How do you grip a surface whose charge changes from one patch to the next? This site on the eukaryotic large ribosomal subunit protein eL31A sets acidic loops beside strands that mix basic, acidic and aromatic side chains. The binder facing it is an antibody Fv.

Target: MAGLKDVVTREYTINLHKRLHGVSFKKRAPRAVKEIKKFAKLHMGTDDVRLAPELNQAIWKRGVKGVEYRLRLRISRKRNEEEDAKNPLFSYVEPVLVASAKGLQTVVVEEDA

Starting design: VH: EVQLLESGGGLVQPGGSLRLSCAASGFTIGDAEMSWVRQAPGKGLEWVSSIKRNKNETYYADSVKGRFTISRDNSKNTLYLQMNSLRAEDTAVYYCARLTRKPKGSKRSTDVWGQGTTVTVSS VL: QAVLTQPASLSASPGASASLTCTLRSGNRDPIIYLYWYQQKPGSPPQYLLRYDPDSYKQQGSGVPSRFSGSKDASANAGILLISGLQSEDEADYYCMIVHDGIQVFGGGTKLTVL

Predicted complex (target, then binder):
């Protein structure tokens, strides 16, 4: 069985303003996707990172130019249940709808019974 | 063609035992996750038990844990469900199913269900 | 701990569309990621329809018409089976299912009536 830390959910705030500094307007949204995947890989330790469709919508909402400064993310590391999976774990990234992500800290999402 | 055929159902008294069999053809049963799913008369589907491709990974619904045992015999290409200490609420049609969860893009990843075998637990 | 809730019944007219919902509630607040849909007609075993996949790719079951599709309402944590262009043969019971920590969880099923 996978270890106790294999499955975890945390909320993070990613600062895209800094990560997109110097990126041309038409490349900002695609770059934001890449930066979010890199962020999730760093914090969850998984090479397999999957973005929720609603997160892609949030990133592309204002076109390639208008990417948000900060996004609140919920990142879940889960067991890969596919039979031919190369990676035992993957990370799933969702947007968290907040009025402002400024000042929000990383939170472990509490599991209920 | 992939097929699953259940057998071993019947009428049994409470406290009794039955062993269900599911003969697989068209694929190697040890290469797939196999499940038992039951349906009480007029009710919905209820998962009972699964056995992963690794023989040591078995899973049971709380309602049957400790009473039912899933197993398979790869030499006979057959899945089993040993049911002990049967209760009236175990009365159902028992389906054998291959749950296939292929990676994105695979077209060969479809679930296969047998026709079911009926278990009736009644005095 | 995970429970999938489906409305018990739904009625719609031929040619219309039906949206069948499947809401996940769990003690660990898991989002719906992959969601399986099954159709069952009276006297028959369940038949696989499709799997909702967040990348908009779906694994359609053999012979399942394209008018069957899956989606998700993320705010409600609910999967949606959409059946467009309803036909009388679509009258059946519909079940959703997830795999949660190695176990399967079925919804209670929705009886779709086409009137």
């Amino acid at each position: 069985m996978a270890g106790l830390k294999d499955v975890v959910t945390r909320e993070y705030t990613i600062n895209l303003h800094k990560r997109l500094h110097g990126v041309s307007f038409k490349k900002r949204a695609p770059r934001a996707v890449k930066e979010i995947k890199k962020f999730a890989k760093l914090h969850m330790g998984t090479d397999d990172v999957r973005l929720a469709p609603e997160l892609n919508q949030a990133i592309w909402k204002r076109g390639v130019k208008g990417v948000e400064y900060r996004l609140r993310l919920r990142i879940s590391r889960k067991r890969n249940e596919e039979e031919d999976a190369k990676n035992p774990l993957f990370s799933y990234v969702e947007p968290v709808l907040v009025a402002s992500a400024k000042g929000l800290q990383t939170v472990v999402v509490e599991e209920d019974a | 063609e992939v097929q699953l055929l259940e057998s071993g159902g019947g009428l049994v008294q409470p406290g009794g035992s039955l062993r269900l069999s599911c003969a697989a053809s068209g694929f190697t049963i040890g290469d797939a996750e196999m499940s038992w799913v039951r349906q009480a008369p007029g009710k919905g589907l209820e998962w009972v038990s699964s056995i992963k491709r690794n023989k040591n990974e078995t899973y049971y619904a709380d309602s049957v844990k400790g009473r039912f045992t899933i197993s398979r015999d790869n030499s006979k290409n057959t899945l089993y469900l040993q049911m002990n200490s049967l209760r009236a609420e175990d009365t159902a049609v028992y389906y054998c199913a291959r749950l296939t969860r292929k990676p994105k893009g695979s077209k060969r990843s479809t679930d296969v269900w047998g026709q079911g075998t009926t278990v009736t637990v009644s005095s | 701990q995970a429970v999938l809730t489906q409305p018990a019944s739904l009625s719609a007219s031929p040619g219309a569309s039906a949206s069948l919902t499947c809401t996940l509630r769990s003690g660990n607040r898991d989002p719906i990621i992959y969601l399986y849909w099954y159709q069952q007609k009276p006297g028959s075993p369940p038949q696989y329809l499709l799997r909702y996949d967040p990348d908009s790719y779906k694994q359609q079951g053999s012979g399942v018409p394209s008018r069957f599709s899956g989606s998700k309402d993320a705010s409600a944590n609910a999967g949606i089976l959409l059946i467009s262009g309803l036909q009388s043969e679509d009258e059946a019971d519909y079940y959703c299912m997830i795999v949660h920590d190695g176990i399967q969880v079925f919804g209670g099923g929705t009886k779709l009536t086409v009137l």

All structures and binding effects here come from a prediction model, not from laboratory measurement. H: and L: mark the antibody's heavy and light chains, and unprefixed residues belong to the target. Numbering runs sequentially along each chain. Each round alters the template, the best design so far, which is replaced only when a variant beats it.

Problem: What does H:Arg101Asn + L:Pro54Ser, in CDR-H3 and CDR-L2, do to the starting design?

Solution: It brings a predicted loss. In the template, H:Arg101 forms a salt bridge with Glu81 and hydrogen-bonds to its backbone, while L:Pro54 rests against Pro53 and Tyr92. The variant cannot be placed reliably, and neither change can be singled out.

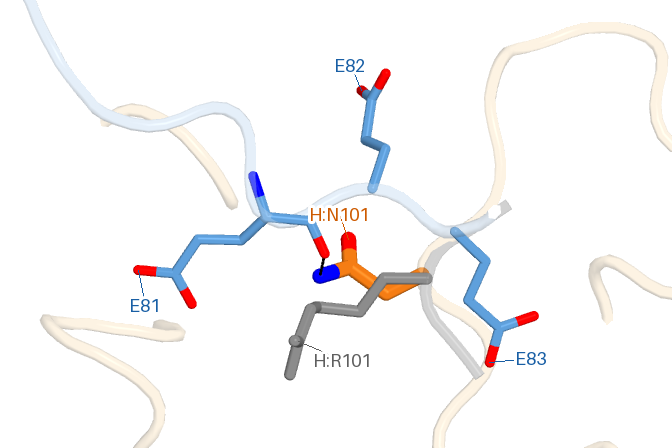
H:Arg101Asn, with the old side chain gray, the new one orange, and the target's Glu81, Glu82 and Glu83 blue. Here and below, any dashes link polar atoms that lie close in one sampled model; the text goes by what most predictions agree on, which may be fewer bonds.

Problem: How does H:Arg101His + L:Pro31Glu, in CDR-H3 and CDR-L1, fare?

Solution: It comes out far behind in the prediction, with no dependable binding position. L:Pro31 lies against Tyr92 and Glu94, so a glutamate there may meet repulsion, though the heavy-chain change could also contribute.

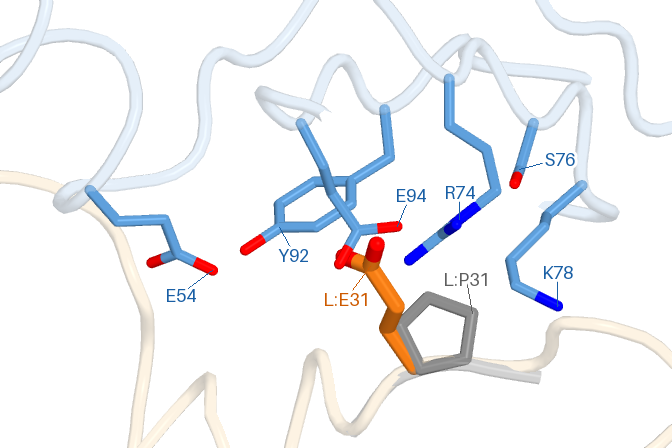
L:Pro31Glu overlaid on the template's pose, near Lys78, Tyr92 and Glu94.

Problem: What about H:Arg101Ser alone?

Solution: The prediction is essentially unchanged, and the template stays. Serine gives up the Glu81 salt bridge, but H:Lys52 and H:Arg53 pick up contacts with Glu83, including a salt bridge from the arginine. These neighbors may compensate.

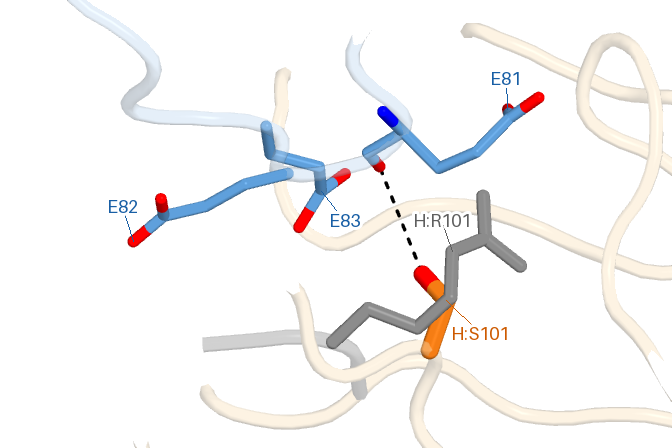
H:Arg101Ser beside Glu81, Glu82 and Glu83.

Problem: What follows from L:Arg29Tyr in CDR-L1?

Solution: The predicted effect is positive, and this becomes the template. The arginine touches Val109 but sits near the like-charged Arg74. Tyrosine lies against Thr9, Arg74 and Glu94, hydrogen-bonding to the latter two. It probably helps by replacing repulsion with a neutral ring that can both pack and bond.

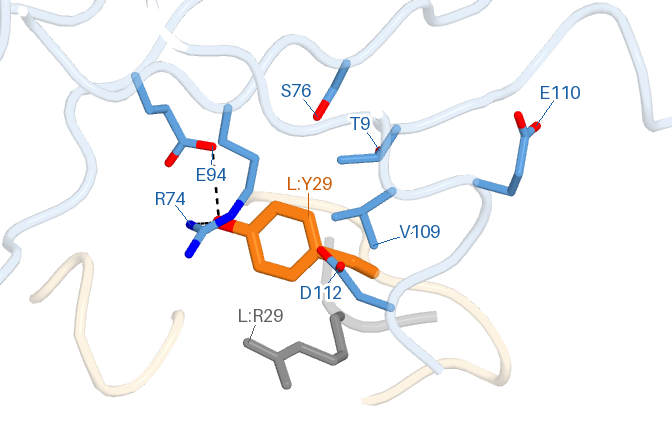
L:Arg29Tyr among Thr9, Arg74, Glu94 and Val109.

Problem: How does CDR-H3 respond to H:Arg101Glu + H:Lys104Asp?

Solution: The predicted loss is large. The template's arginine pairs with Glu81, and its lysine has a backbone hydrogen bond with Glu82. No trustworthy complex emerges for the variant, but acids facing an acidic loop would plausibly be repelled.

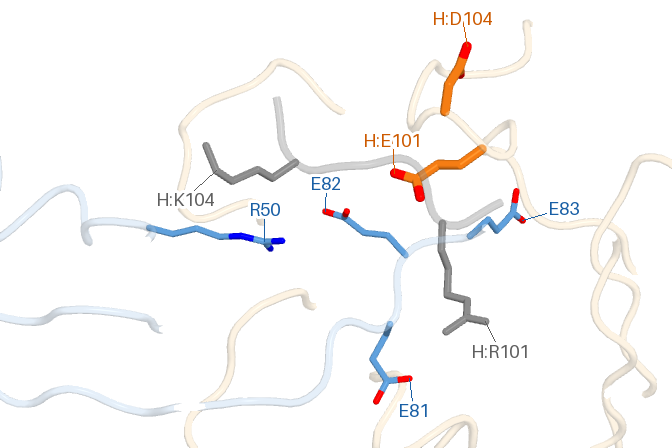
H:Arg101Glu + H:Lys104Asp overlaid on the template's pose, with Arg50 and Glu81 to Glu83.

Problem: What happens with L:Asn28Val + L:Tyr29Thr in CDR-L1?

Solution: The variant is less likely to bind, by the model. Valine, like the asparagine, only grazes Glu111. Threonine keeps none of the tyrosine's contacts, perhaps because it is too short. H:Arg101 also loses its salt bridge to Glu81.

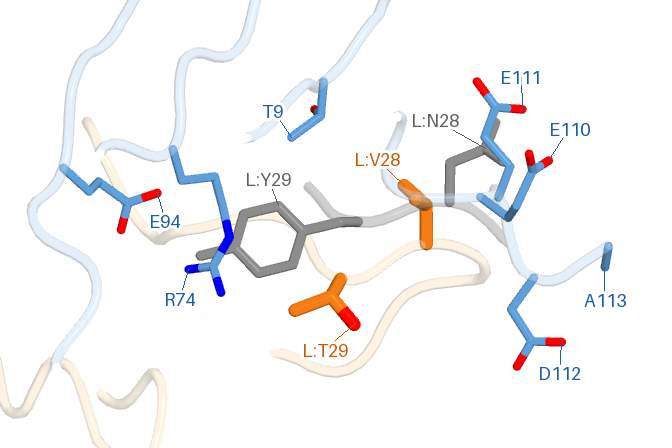
L:Asn28Val + L:Tyr29Thr with Thr9, Arg74, Glu94 and Glu111.

Problem: What does L:Tyr34Ala, further along that loop, do?

Solution: Its predicted effect is negative. The tyrosine hydrogen-bonds to Arg50, whereas alanine makes no lasting contact. L:Asp53 also ends up near Glu82, and that pairing of acids may add to the cost.

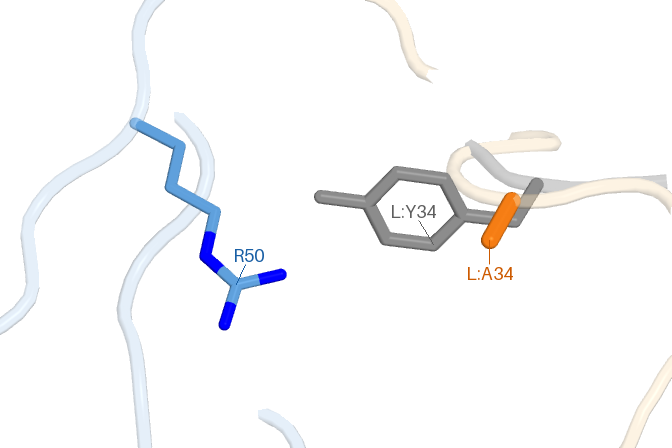
L:Tyr34Ala beside Arg50.

Problem: Where does H:Asn54Arg + L:Tyr29His, in CDR-H2 and CDR-L1, land?

Solution: It comes out behind in the prediction. H:Asn54 hydrogen-bonds to Asp84, which the arginine only brushes despite its opposite charge. Histidine touches Val109 and makes a backbone hydrogen bond with Thr9, but lacks tyrosine's hold on Arg74 and Glu94. Either change could be responsible.

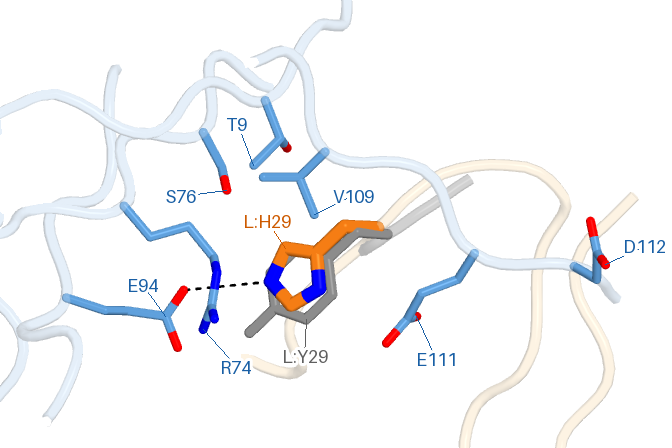
L:Tyr29His among Thr9, Arg74, Glu94 and Val109.

Problem: What comes of H:Arg53Gln + L:His100Trp, in CDR-H2 and CDR-L3?

Solution: By the model, binding is far less likely. Neutral glutamine cannot reproduce H:Arg53's salt bridge with Asp84, and tryptophan adds bulk where histidine just skims Glu81. The variant's placement is uncertain, so both explanations are tentative.

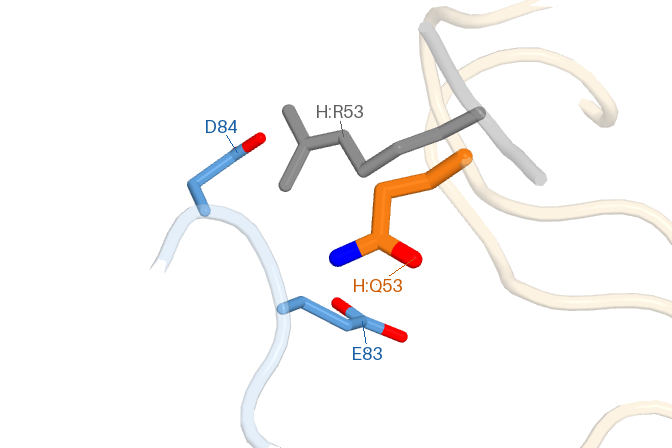
H:Arg53Gln overlaid on the template's pose, near Glu83 and Asp84.

Problem: And H:Lys52Arg + L:Val99Leu, in the same two loops?

Solution: This is a predicted gain, and both changes join the template. Arginine grazes Glu81 where lysine has no stable contact, and leucine sits against Glu81 as valine does. Those differences explain little. Elsewhere, L:Arg25, L:Ser26 and L:Gly27 engage Glu111, which may outweigh some lost contacts with Glu81 and Glu94.

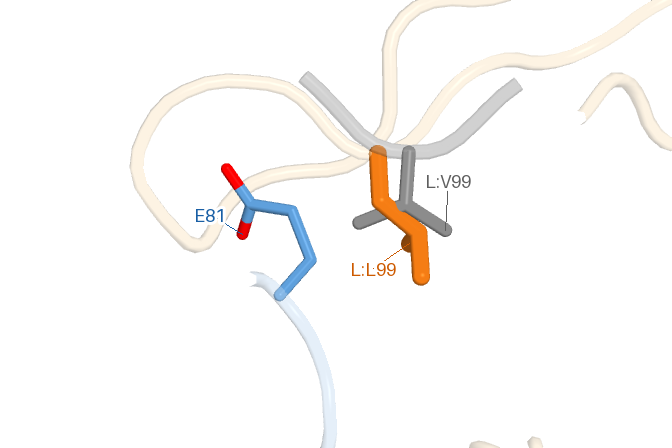
L:Val99Leu beside Glu81.

Problem: What does L:Tyr29Arg do in this new setting?

Solution: The reversal gives a predicted loss. Arginine keeps the backbone hydrogen bond with Thr9 but again puts positive charge beside Arg74, and neighboring residues lose contacts with Glu111 and Val7. This supports the idea of repulsion at L:29.

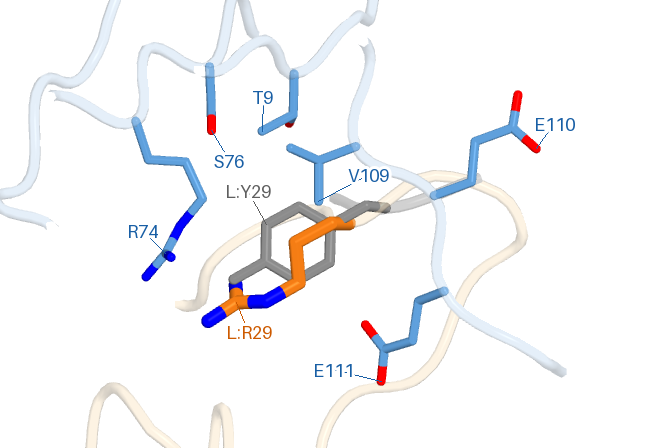
L:Tyr29Arg with Thr9, Arg74, Val109 and Glu111.

Problem: How does H:Pro103Lys + L:Ile33Leu, in CDR-H3 and CDR-L1, fare?

Solution: It comes out ahead in the prediction and becomes the template. Proline scarcely reaches Glu82, while lysine lies along Glu83 and forms a salt bridge with Asp84. Leucine keeps isoleucine's seat on Lys78, Phe90 and Tyr92. H:Lys102 gains a backbone hydrogen bond with Glu83, though L:Tyr34 loses its bond to Arg50. The added charge is a plausible contributor, but the two changes are not tested separately.

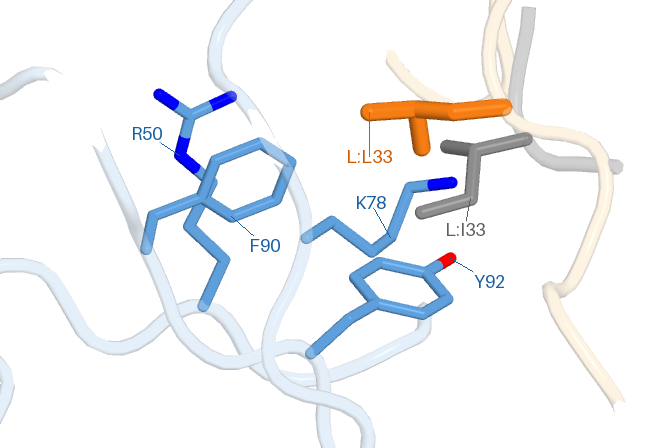
L:Ile33Leu with Arg50, Lys78, Phe90 and Tyr92.

Problem: What is the effect of H:Glu33Arg + H:Thr110Ser, in CDR-H1 and CDR-H3?

Solution: The predicted effect is strongly negative. Locally the swap looks attractive: a glutamate near Glu83 becomes an arginine that bridges to Glu81 and Glu83. However, H:Arg101 and H:Arg53 lose their respective salt bridges to those acids, suggesting competition for partners. Neither residue at H:110 holds a target contact.

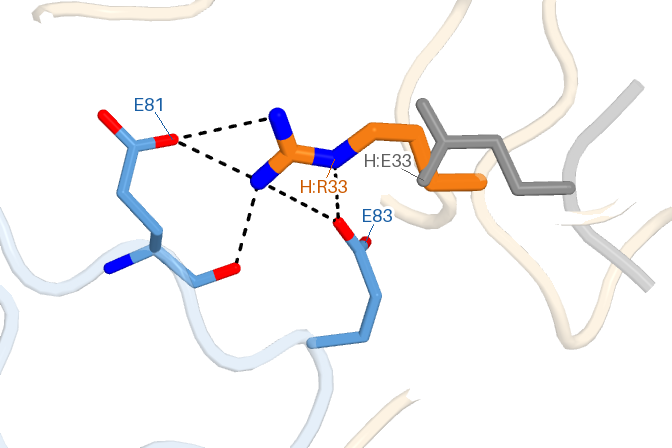
H:Glu33Arg beside Glu81 and Glu83.

Problem: What if the pairing is H:Glu33Arg + L:Asp55Val, the latter in CDR-L2?

Solution: The result is a predicted loss. The new arginine pairs with Glu83, and the same two established salt bridges disappear. Valine only skims Leu51 and Pro53. The repeated pattern fits competition, although H:Glu33Arg is never tried alone.

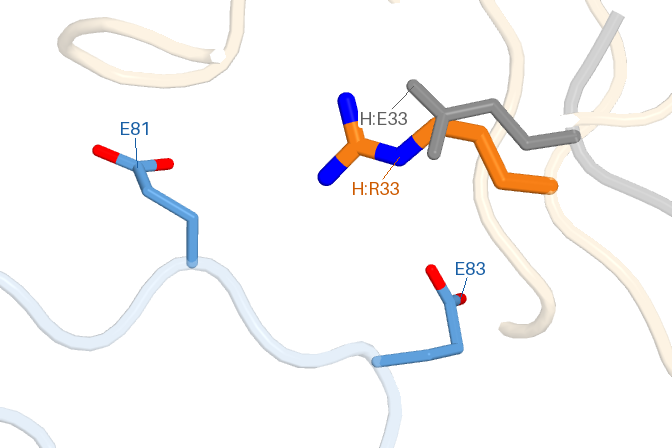
H:Glu33Arg in this variant, with Glu81 and Glu83.

Problem: What does H:Arg101Tyr do to the current template?

Solution: It falls far behind in the prediction. Tyrosine retains none of arginine's contacts with Glu81 to Glu83, and H:Arg53, H:Lys102 and H:Lys103 lose some of theirs with the acidic loop. Since serine is tolerated in the starting design, ring bulk or the altered surroundings may matter alongside the lost charge.

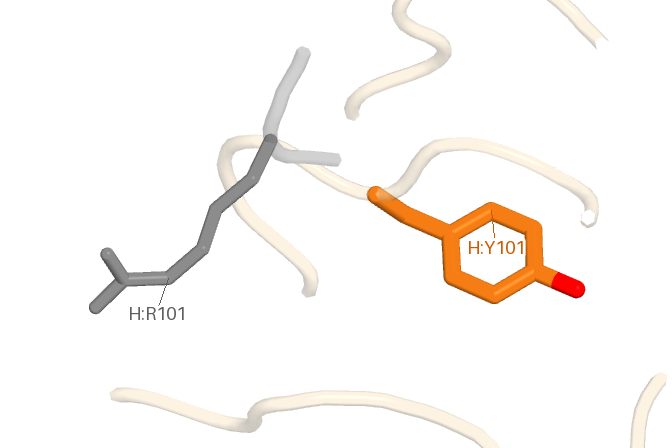
H:Arg101Tyr, with the template overlaid on the variant's pose.

Problem: Where does L:Asn28Lys + L:Leu99Tyr, in CDR-L1 and CDR-L3, land?

Solution: The model finds it much less likely to bind and offers no reliable arrangement. L:Asn28 only brushes Val7, Glu110 and Glu111, while L:Leu99 rests on Glu81. Tyrosine may crowd a spot that accepts valine and leucine, but the lysine cannot be ruled out.

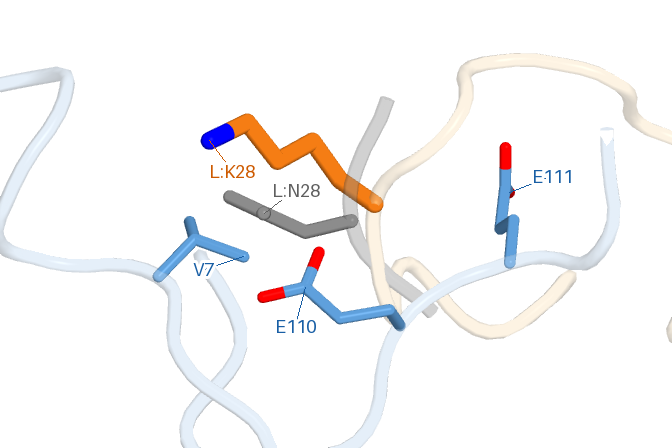
L:Asn28Lys overlaid on the template's pose, near Val7, Glu110 and Glu111.

Problem: What happens with L:Asn28Ile + L:Pro54Ser, in CDR-L1 and CDR-L2?

Solution: A large predicted loss follows. Isoleucine stays as peripheral as asparagine, and serine loosens the contact with Pro53. L:Tyr29 regains Glu94, but H:Lys102 loses its backbone bond with Glu83 and H:Lys103 no longer lies against that residue. The small local differences do not readily explain the size of the effect.

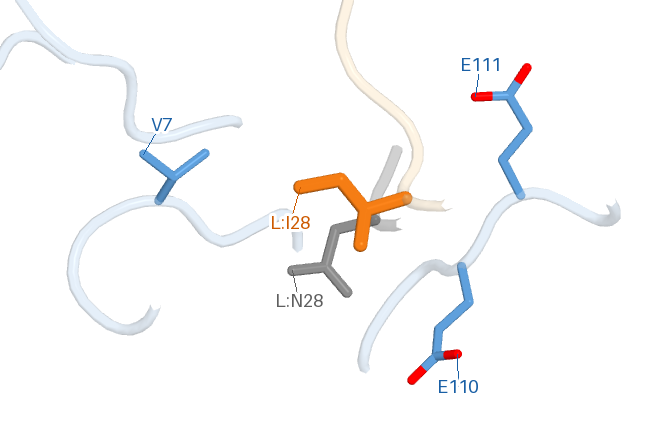
L:Asn28Ile near Val7, Glu110 and Glu111.

The best design is the template from round twelve, far ahead of the start in the prediction. It carries H:Lys52Arg + H:Pro103Lys + L:Arg29Tyr + L:Ile33Leu + L:Val99Leu.

Final design: VH: EVQLLESGGGLVQPGGSLRLSCAASGFTIGDAEMSWVRQAPGKGLEWVSSIRRNKNETYYADSVKGRFTISRDNSKNTLYLQMNSLRAEDTAVYYCARLTRKKKGSKRSTDVWGQGTTVTVSS VL: QAVLTQPASLSASPGASASLTCTLRSGNYDPILYLYWYQQKPGSPPQYLLRYDPDSYKQQGSGVPSRFSGSKDASANAGILLISGLQSEDEADYYCMILHDGIQVFGGGTKLTVL

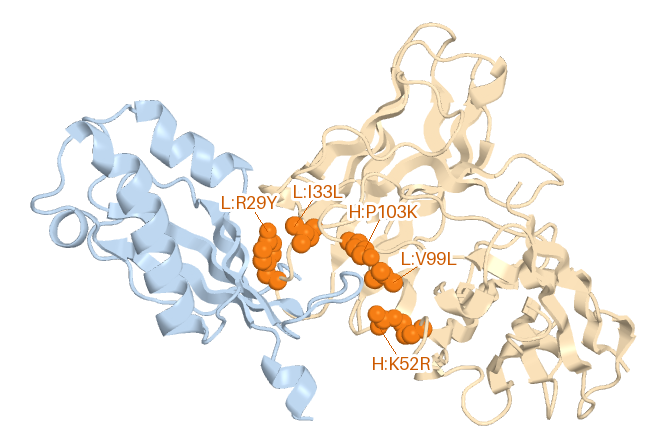
The final complex, with the target pale blue, the binder pale orange, and side chains that differ from the start as orange spheres.

So what does this target want? At the acidic loop from Glu81 to Asp84, the predictions favor long, positive side chains at H:53, H:101 and H:103, supported by the backbone of H:Lys102 and a modest aliphatic residue at L:99. Placement seems to matter as much as charge, since variants adding arginine at H:33 or H:54 fall behind.

Over the strands, the predictions favor tyrosine at L:29 against Thr9 and Arg74, the best-isolated preference here. They also favor keeping an aliphatic residue at L:33 on Phe90 and Tyr92, and tyrosine at L:34, which ends up bonded to Glu82. The modelled interface is rounded out by salt bridges from L:Asp30 to Lys78, L:Asp101 to Arg79 and L:Lys72 to Glu94, and by CDR-L1 backbone bonds to Glu111.

The predictions argue against positive charge beside Arg74 and a bulky ring at H:101. On the weaker evidence of paired changes, they also discourage acids in CDR-H3 facing the acidic loop, an aromatic at L:99, and replacing the prolines at L:31 and L:54.